The target is a DUF3297 family protein from Limnohabitans.

Target sequence: MTDTTRPELPDHLSIDPRSPHFVAAIFEHDIGIRFNGKERADVEEYCISEGWIKVPAGKTVDRKGNPLMLKLKGKVEAFYK

Starting nanobody, numbered sequentially along the chain: QVQLVESGGGLVQPGGSLRLSCAASGFALRYHRNYWVRQAPGKGPEWLSHMSPNGKDIKYTDSVKGRFTISRDNAKNTLYLQMNSLKPDDTAVYYCVAQKPMRSDYLYWGQGTQVTVSS

A model of the two together, with the target as the first chain:
């Protein structure tokens, strides 16, 4: 197989496999996210066109044990590492 | 529940071989960067090897390069470390680690498996 082309990074991406924004082919590669010019290590979902990321609110969890998420508005860039 | 469980450790003579296994449940290893890390008594953790999610980018630290081989079976959701030409200095607890995609700050750790290299 000579096809090593990585898919174009989508406008909207989530790491949650149940999300309609989960794209398995993207997660076969290392992904980085930059927010307002700074690389973030805690992004679970982003949307470039709407300008937000979703990140956990520290160690706080909901009743099902899932992390509480914060939606932060700003400039989003996604890149392959 | 998300879990990594290492196995295959034990006592082996210098020059011997062991194969460590790390079975993952609750998530798919092929969407994570995978690592093997060891910690000897009184020392800090040493990050031995890693594999990219697609398995195509593999790195080793100099102390194990040429002797240890990381591999993964996606169908069994299991990571392996083949350890050859073992030395007493390889004595440590060995951990399997998976890094969540986009969450480079979030690491799943196994419980560890003891490897002892002694005559």
């Amino acid at each position: 197989m000579t096809d090593t082309t990585r898919p174009e990074l989508p406008d909207h991406l989530s790491i949650d496999p149940r999300s309609p924004h989960f794209v398995a082919a993207i997660f076969e590669h290392d992904i980085g996210i930059r927010f307002n010019g700074k690389e973030r290590a805690d992004v679970e979902e982003y949307c470039i066109s709407e300008g937000w990321i979703k990140v956990p609110a520290g160690k706080t969890v909901d009743r099902k044990g899932n992390p509480l998420m914060l939606k932060l508005k700003g400039k989003v860039e996604a890149f392959y590492k | 529940q998300v879990q990594l469980v290492e196995s295959g450790g034990g006592l082996v003579q210098p020059g011997g071989s062991l194969r460590l296994s790390c079975a993952a449940s609750g998530f798919a290893l092929r969407y994570h960067r995978n690592y093997w890390v060891r910690q000897a008594p009184g020392k800090g953790p040493e990050w031995l090897s890693h594999m990219s999610p697609n398995g195509k980018d593999i790195k080793y630290t100099d102390s194990v390069k040429g002797r240890f081989t990381i591999s993964r079976d996606n169908a069994k959701n299991t990571l392996y470390l083949q350890m050859n030409s073992l030395k007493p200095d390889d004595t440590a607890v060995y951990y399997c680690v998976a890094q969540k995609p986009m969450r480079s700050d979030y690491l799943y750790w196994g419980q560890g498996t003891q490897v002892t290299v002694s005559s």

All structures and outcomes here are model predictions, untested by experiment.

## Mutant 1: R103N

The swap was R103N, and the predicted verdict was weaker binding. It traded a long, positive CDR3 side chain for a short, neutral one. Neither the mutant nor the starting design docked convincingly, so contacts could not explain the drop.

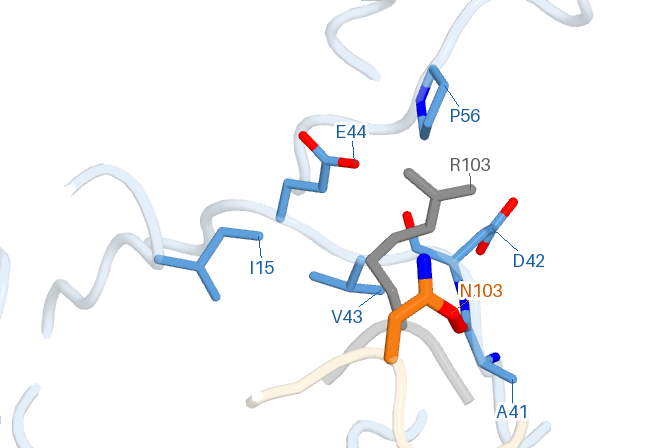
R103N near target Asp42 and Glu44, with the old side chain gray, the new one orange and target residues blue. Here and below, any dashes link polar atoms that lie close in one sampled model; the discussion ignores those that don't recur across predictions.

## Mutant 2: M102F

With M102F, predicted binding went down. A rigid ring replaced a flexible methionine in CDR3, again without a reliable pose to interpret.

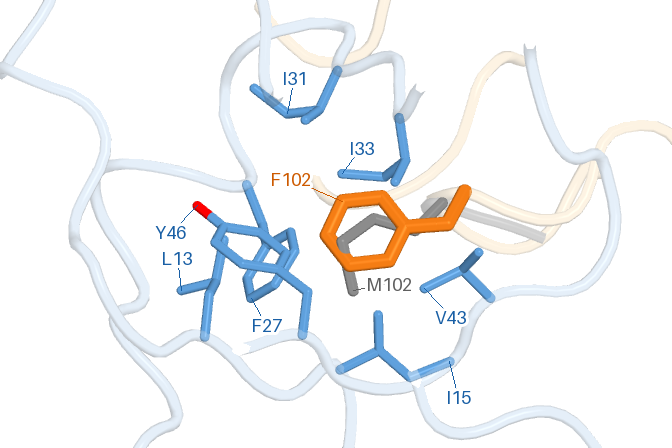
M102F beside target Phe27, Ile31, Ile33 and Tyr46.

## Mutant 3: P53K+R103Y

The bottom line on P53K+R103Y was poorer predicted binding. CDR2 gained a positive charge and CDR3 lost one, but placement on the target remained uncertain.

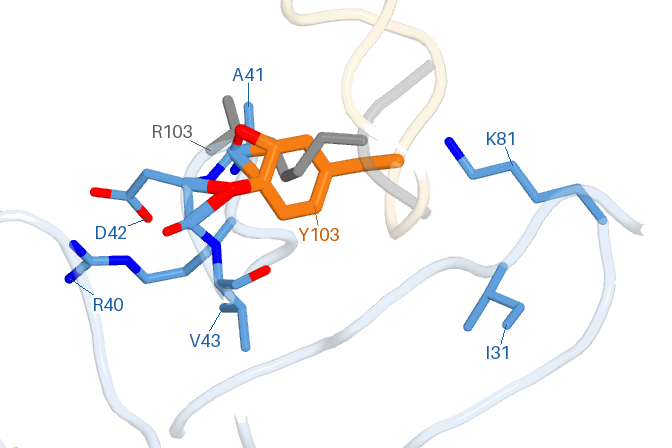
R103Y near target Arg40, Ala41 and Asp42, with the old binder laid onto the new pose.

## Mutant 4: D105F

For D105F, the computed verdict was a loss in binding. Replacing this CDR3 acid with an aromatic ring did not settle the pose, and the starting design remained the incumbent.

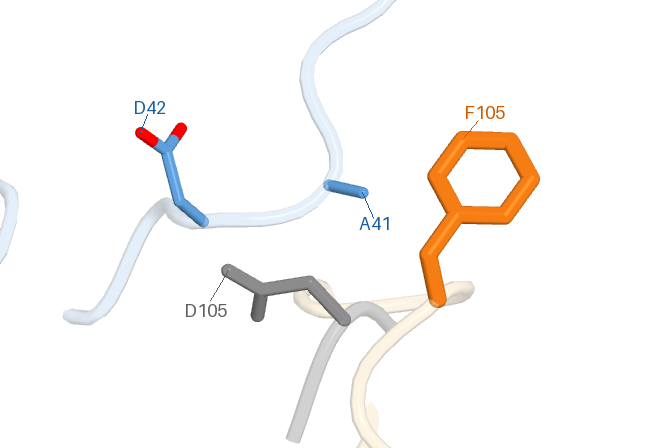
D105F beside target Ala41 and Asp42.

## Mutant 5: P101S

Predicted binding went up with P101S. The nanobody now docked convincingly, with its Ser101 in CDR3 resting against target Phe27 and hydrogen bonding to the backbone of target Ile31. Serine is more flexible than proline and offers a hydroxyl, either of which may have helped the loop fit. This mutant became the incumbent.

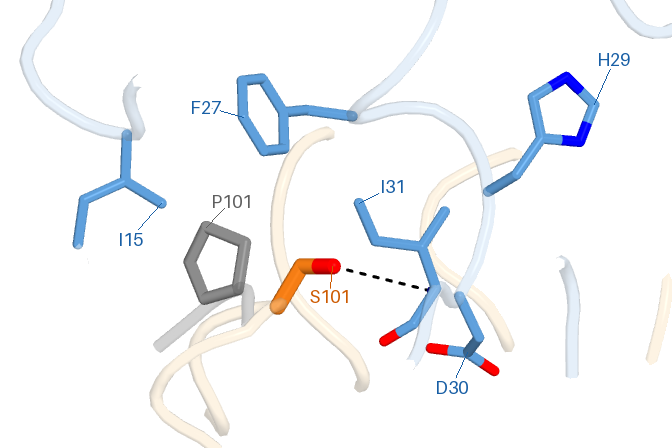
P101S among target Phe27, His29, Asp30 and Ile31.

## Mutant 6: Y31M+D105E

Y31M+D105E came down to much poorer predicted binding. In the incumbent, CDR1's Tyr31 lay against the target's helical Ala24, Phe27 and Glu28. Binder Asp105 touched target Ala41 and Asp42, making a backbone hydrogen bond with Ala41. The mutant had no dependable pose, and either swap could have been responsible.

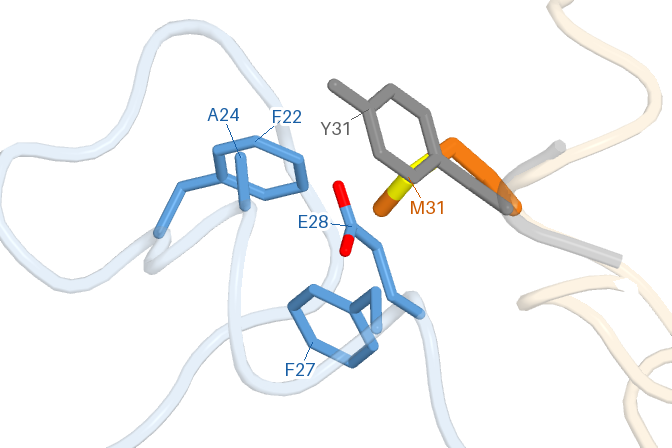
Y31M near target Phe22, Ala24, Phe27 and Glu28, with the mutant laid onto the earlier pose.

## Mutant 7: R103K

The verdict on R103K was a large predicted loss in binding. Binder Arg103 had formed a salt bridge with target Glu44 while touching Ile15, Asp42, Val43 and Pro56. Lysine kept the charge, yet the pose became uncertain, suggesting that arginine's reach or flat, hydrogen-bonding tip mattered.

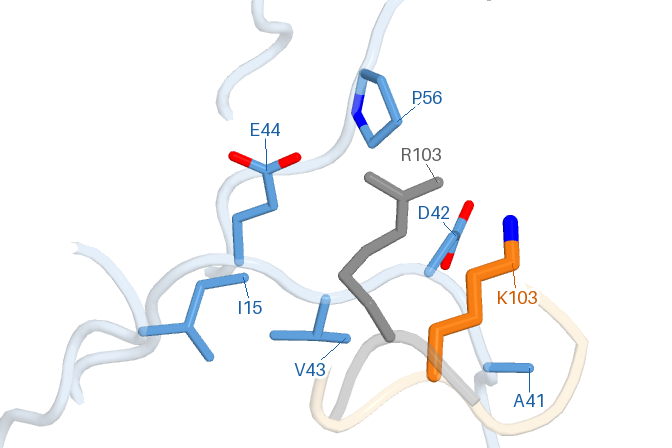
R103K near target Ile15, Asp42 and Glu44, with the mutant laid onto the earlier pose.

## Mutant 8: K100H

With K100H, predicted binding rose sharply. Lys100 in CDR3 had only grazed target Ile15, whereas histidine nestled against both Ile15 and Phe27. A compact ring plausibly suited these greasy neighbors better than a charged chain.

The surrounding contacts shifted too. Binder Tyr31 reached target Phe22, and binder Ser101 gained a hydrogen bond to the target's Phe27 backbone and a backbone-to-backbone bond with Ile31. Binder Met102 gave up contact with target Leu13 and a backbone bond with Val43, which binder Arg103 also stopped touching. This mutant took over as the incumbent.

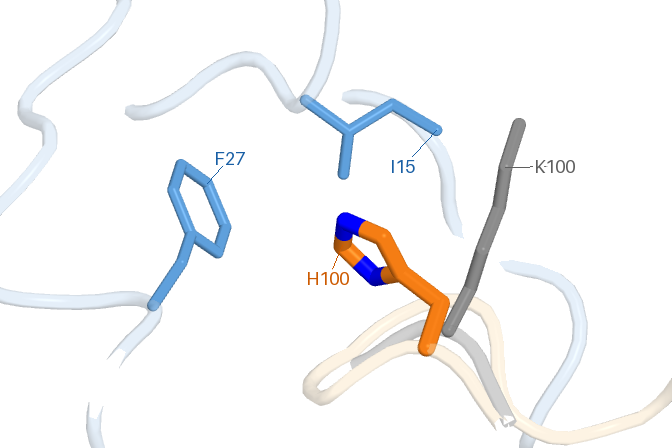
K100H beside target Ile15 and Phe27.

## Mutant 9: R103M

The upshot of R103M was poorer predicted binding. Methionine preserved the binder arginine's contacts with target Ile15, Asp42, Glu44 and Pro56, but could not form the salt bridge to Glu44. Together with the lysine result, this suggested that the site favored both arginine's charge and its shape.

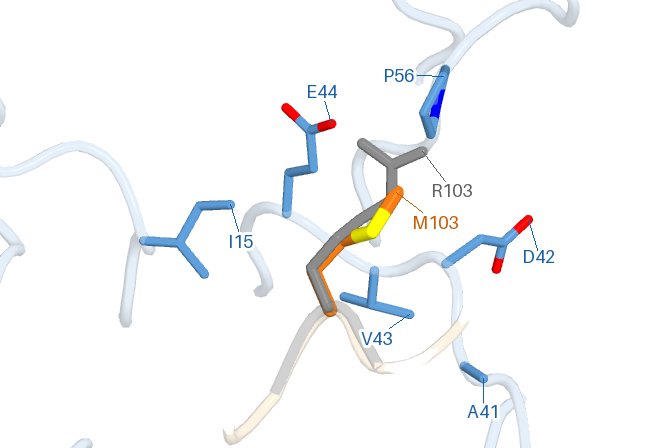
R103M among target Ile15, Asp42, Glu44 and Pro56.

## Mutant 10: S52A

S52A was judged roughly neutral for predicted binding. Ser52 in CDR2 had no consistent contact with the target, and alanine merely brushed target Asp30, while binder Pro53 lost touch with target His29. The hydroxyl seemed to matter little, and the incumbent stayed.

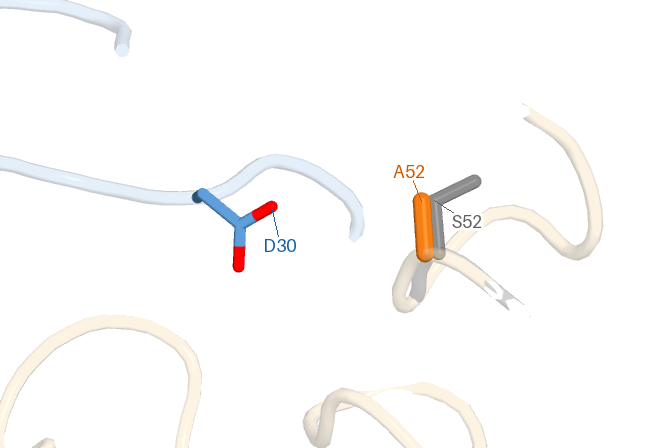
S52A near target Asp30.

## Mutant 11: M102F

When M102F was tried on the current incumbent, predicted binding fell steeply. Binder Met102 had sat in a largely hydrophobic patch formed by target Ile15, Phe27, Ile31, Ile33, Val43, Glu44 and Tyr46. With phenylalanine, no reliable pose remained. Methionine can bend to follow such a surface, which a rigid ring probably could not.

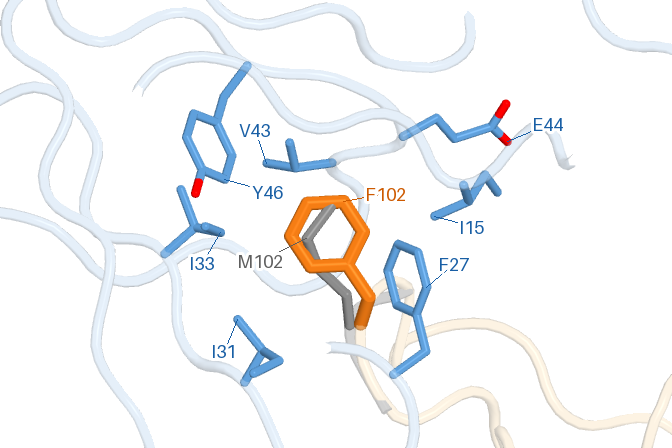
M102F among target Ile15, Phe27, Ile31, Ile33, Val43 and Tyr46.

## Mutant 12: P53S+S101P

The bottom line on P53S+S101P was much poorer predicted binding. Binder Pro53 had touched target Glu28, His29 and Asp30, but serine reached only Glu28. Proline at binder position 101 kept the Phe27 contact and the backbone bond with Ile31 and added contact with Asp30, but lost the hydrogen bond to Phe27's backbone. That fitted the earlier preference for serine, though the swaps could not be separated here.

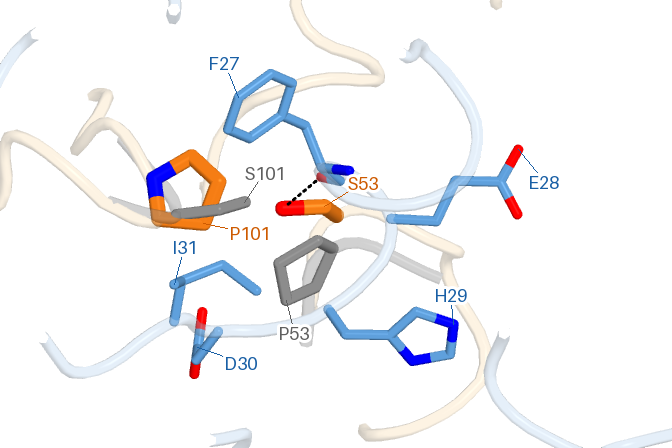
P53S+S101P along target Phe27 through Ile31.

## Mutant 13: S101N+D105M

For S101N+D105M, the computed verdict was far weaker binding. The swaps altered binder residues that had been hydrogen bonded to the target backbone, Ser101 at Phe27 and Ile31, and Asp105 at Ala41. The mutant no longer docked convincingly. Asparagine may have been too large for serine's place, but a role for methionine could not be excluded.

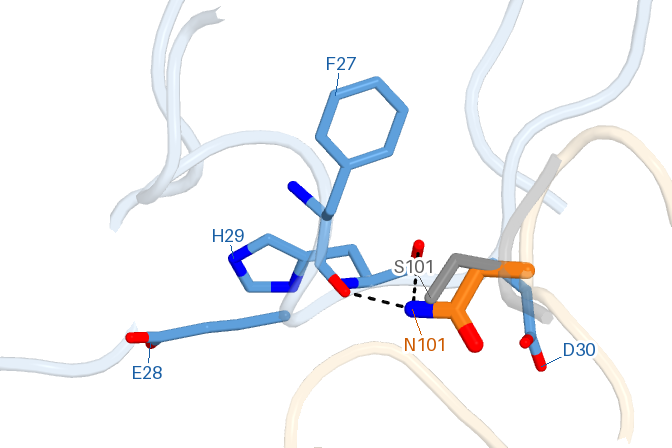
S101N beside target Phe27, Glu28, His29 and Asp30.

## Mutant 14: Y31T+M102Y

Predicted binding dropped a long way with Y31T+M102Y. Of binder Tyr31's partners, target Phe22, Ala24, Phe27 and Glu28, the smaller threonine retained only Phe27. Binder Tyr102 stayed in the hydrophobic patch, exchanging target Glu44 for Leu13 and hydrogen bonding to Val43's backbone. Meanwhile, binder His100 and Ser101 lost their packing against Phe27, and binder Asn54 its packing against Glu28. The new contacts apparently did not make up for a looser hold on the helix.

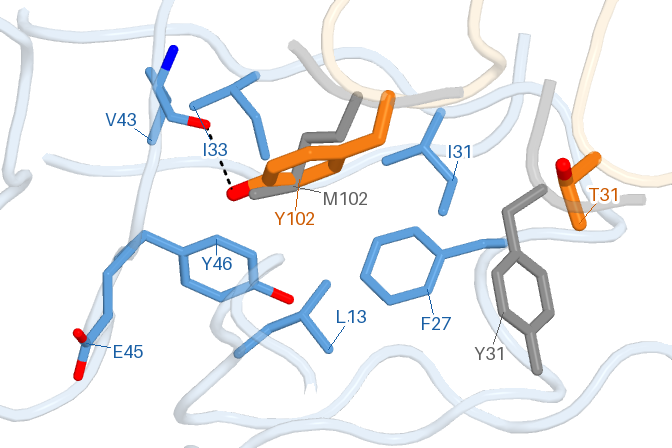
Y31T+M102Y with target Leu13, Phe27, Ile31, Val43 and Tyr46.

## Mutant 15: P53G+D105L

The upshot of P53G+D105L was improved predicted binding. Binder Gly53 exchanged proline's contacts with target Glu28, His29 and Asp30 for a backbone-to-backbone hydrogen bond with Glu28. Binder Leu105 kept the contact and backbone bond with target Ala41 but no longer touched Asp42, and binder Arg103 let go of target Pro56.

Glycine may have let CDR2 meet the target backbone, while leucine may have relieved repulsion between neighboring acids. Neither swap was tried alone, and both were carried into the new incumbent.

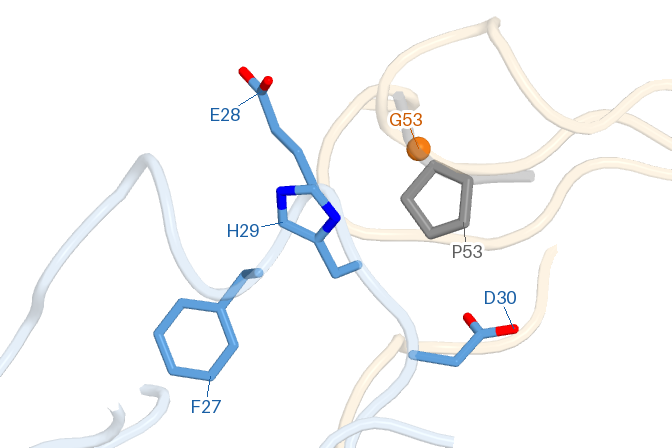
P53G beside target Phe27, Glu28, His29 and Asp30.

## Mutant 16: N54Y+S101Y

The verdict on N54Y+S101Y was a large predicted loss in binding. In CDR2, Tyr54 kept asparagine's contact and backbone bond with target Glu28 and added His29. Binder Tyr101 spread across target Phe27 through Asp30 and kept the backbone bond with Ile31, but lost serine's hydrogen bond to Phe27. Broader contact did not mean a better fit, perhaps because the rings crowded this stretch.

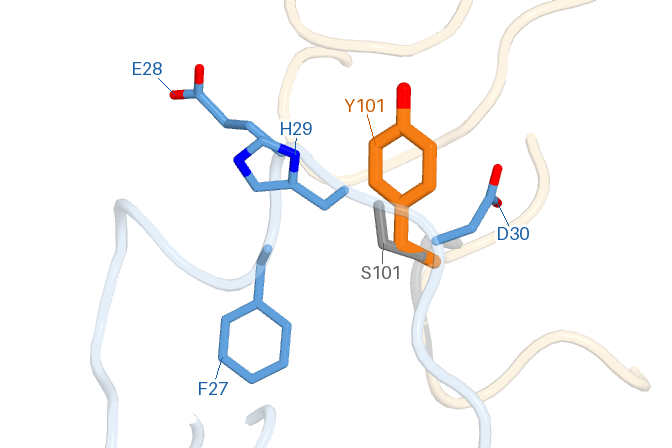
S101Y against target Phe27, Glu28, His29 and Asp30.

## Mutant 17: S101Y+S104F

With S101Y+S104F, predicted binding went far down. Both binder serines had hydrogen bonded to the target backbone, Ser101 at Phe27 and Ile31, and Ser104 at Ala41. With bulky rings in their places, the pose became unreliable, though neither swap could be singled out.

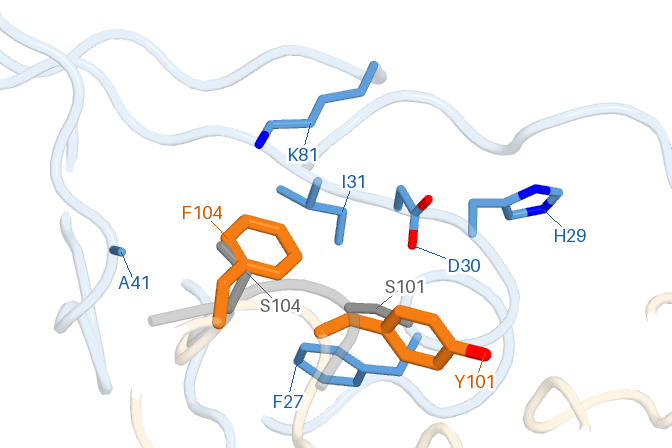
S101Y+S104F near target Phe27, Asp30, Ile31, Ala41 and Lys81.

## What the predictions favor

The best design was mutant 15, carrying P53G+K100H+P101S+D105L. It had a well-defined modelled interface and far better predicted binding than the start.

Final sequence: QVQLVESGGGLVQPGGSLRLSCAASGFALRYHRNYWVRQAPGKGPEWLSHMSGNGKDIKYTDSVKGRFTISRDNAKNTLYLQMNSLKPDDTAVYYCVAQHSMRSLYLYWGQGTQVTVSS

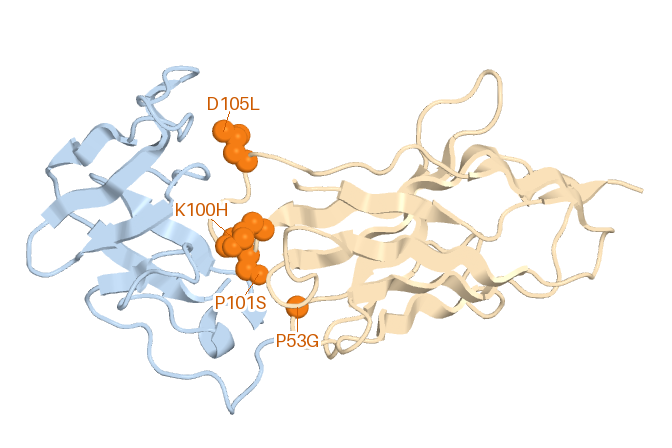
The final complex, with the target pale blue, the binder pale orange and the side chains changed by P53G+K100H+P101S+D105L as orange spheres.

The predictions favored a CDR3 fitted to the target's hydrophobic patch: a compact His100 against Ile15 and Phe27, a small Ser101 bonding to the backbone at Phe27 and Ile31, and a flexible Met102 reaching Ile33, Val43 and Tyr46. From CDR1, the broad ring of Tyr31 covered target Phe22 and the adjoining helix.

Around that core, binder Arg30, Arg33 and Arg103 formed salt bridges with target Glu28, Asp30 and Glu44, respectively, although only Arg103 was ever varied. Backbone hydrogen bonds tied binder Gly53 and Asn54 to target Glu28, and binder Ser104 and Leu105 to target Ala41.

The predictions argued against aromatic rings at binder position 102, proline at 101 and replacing Arg103, even with lysine. Larger residues at 101 and the loss of Tyr31 also fared badly, though only in paired swaps.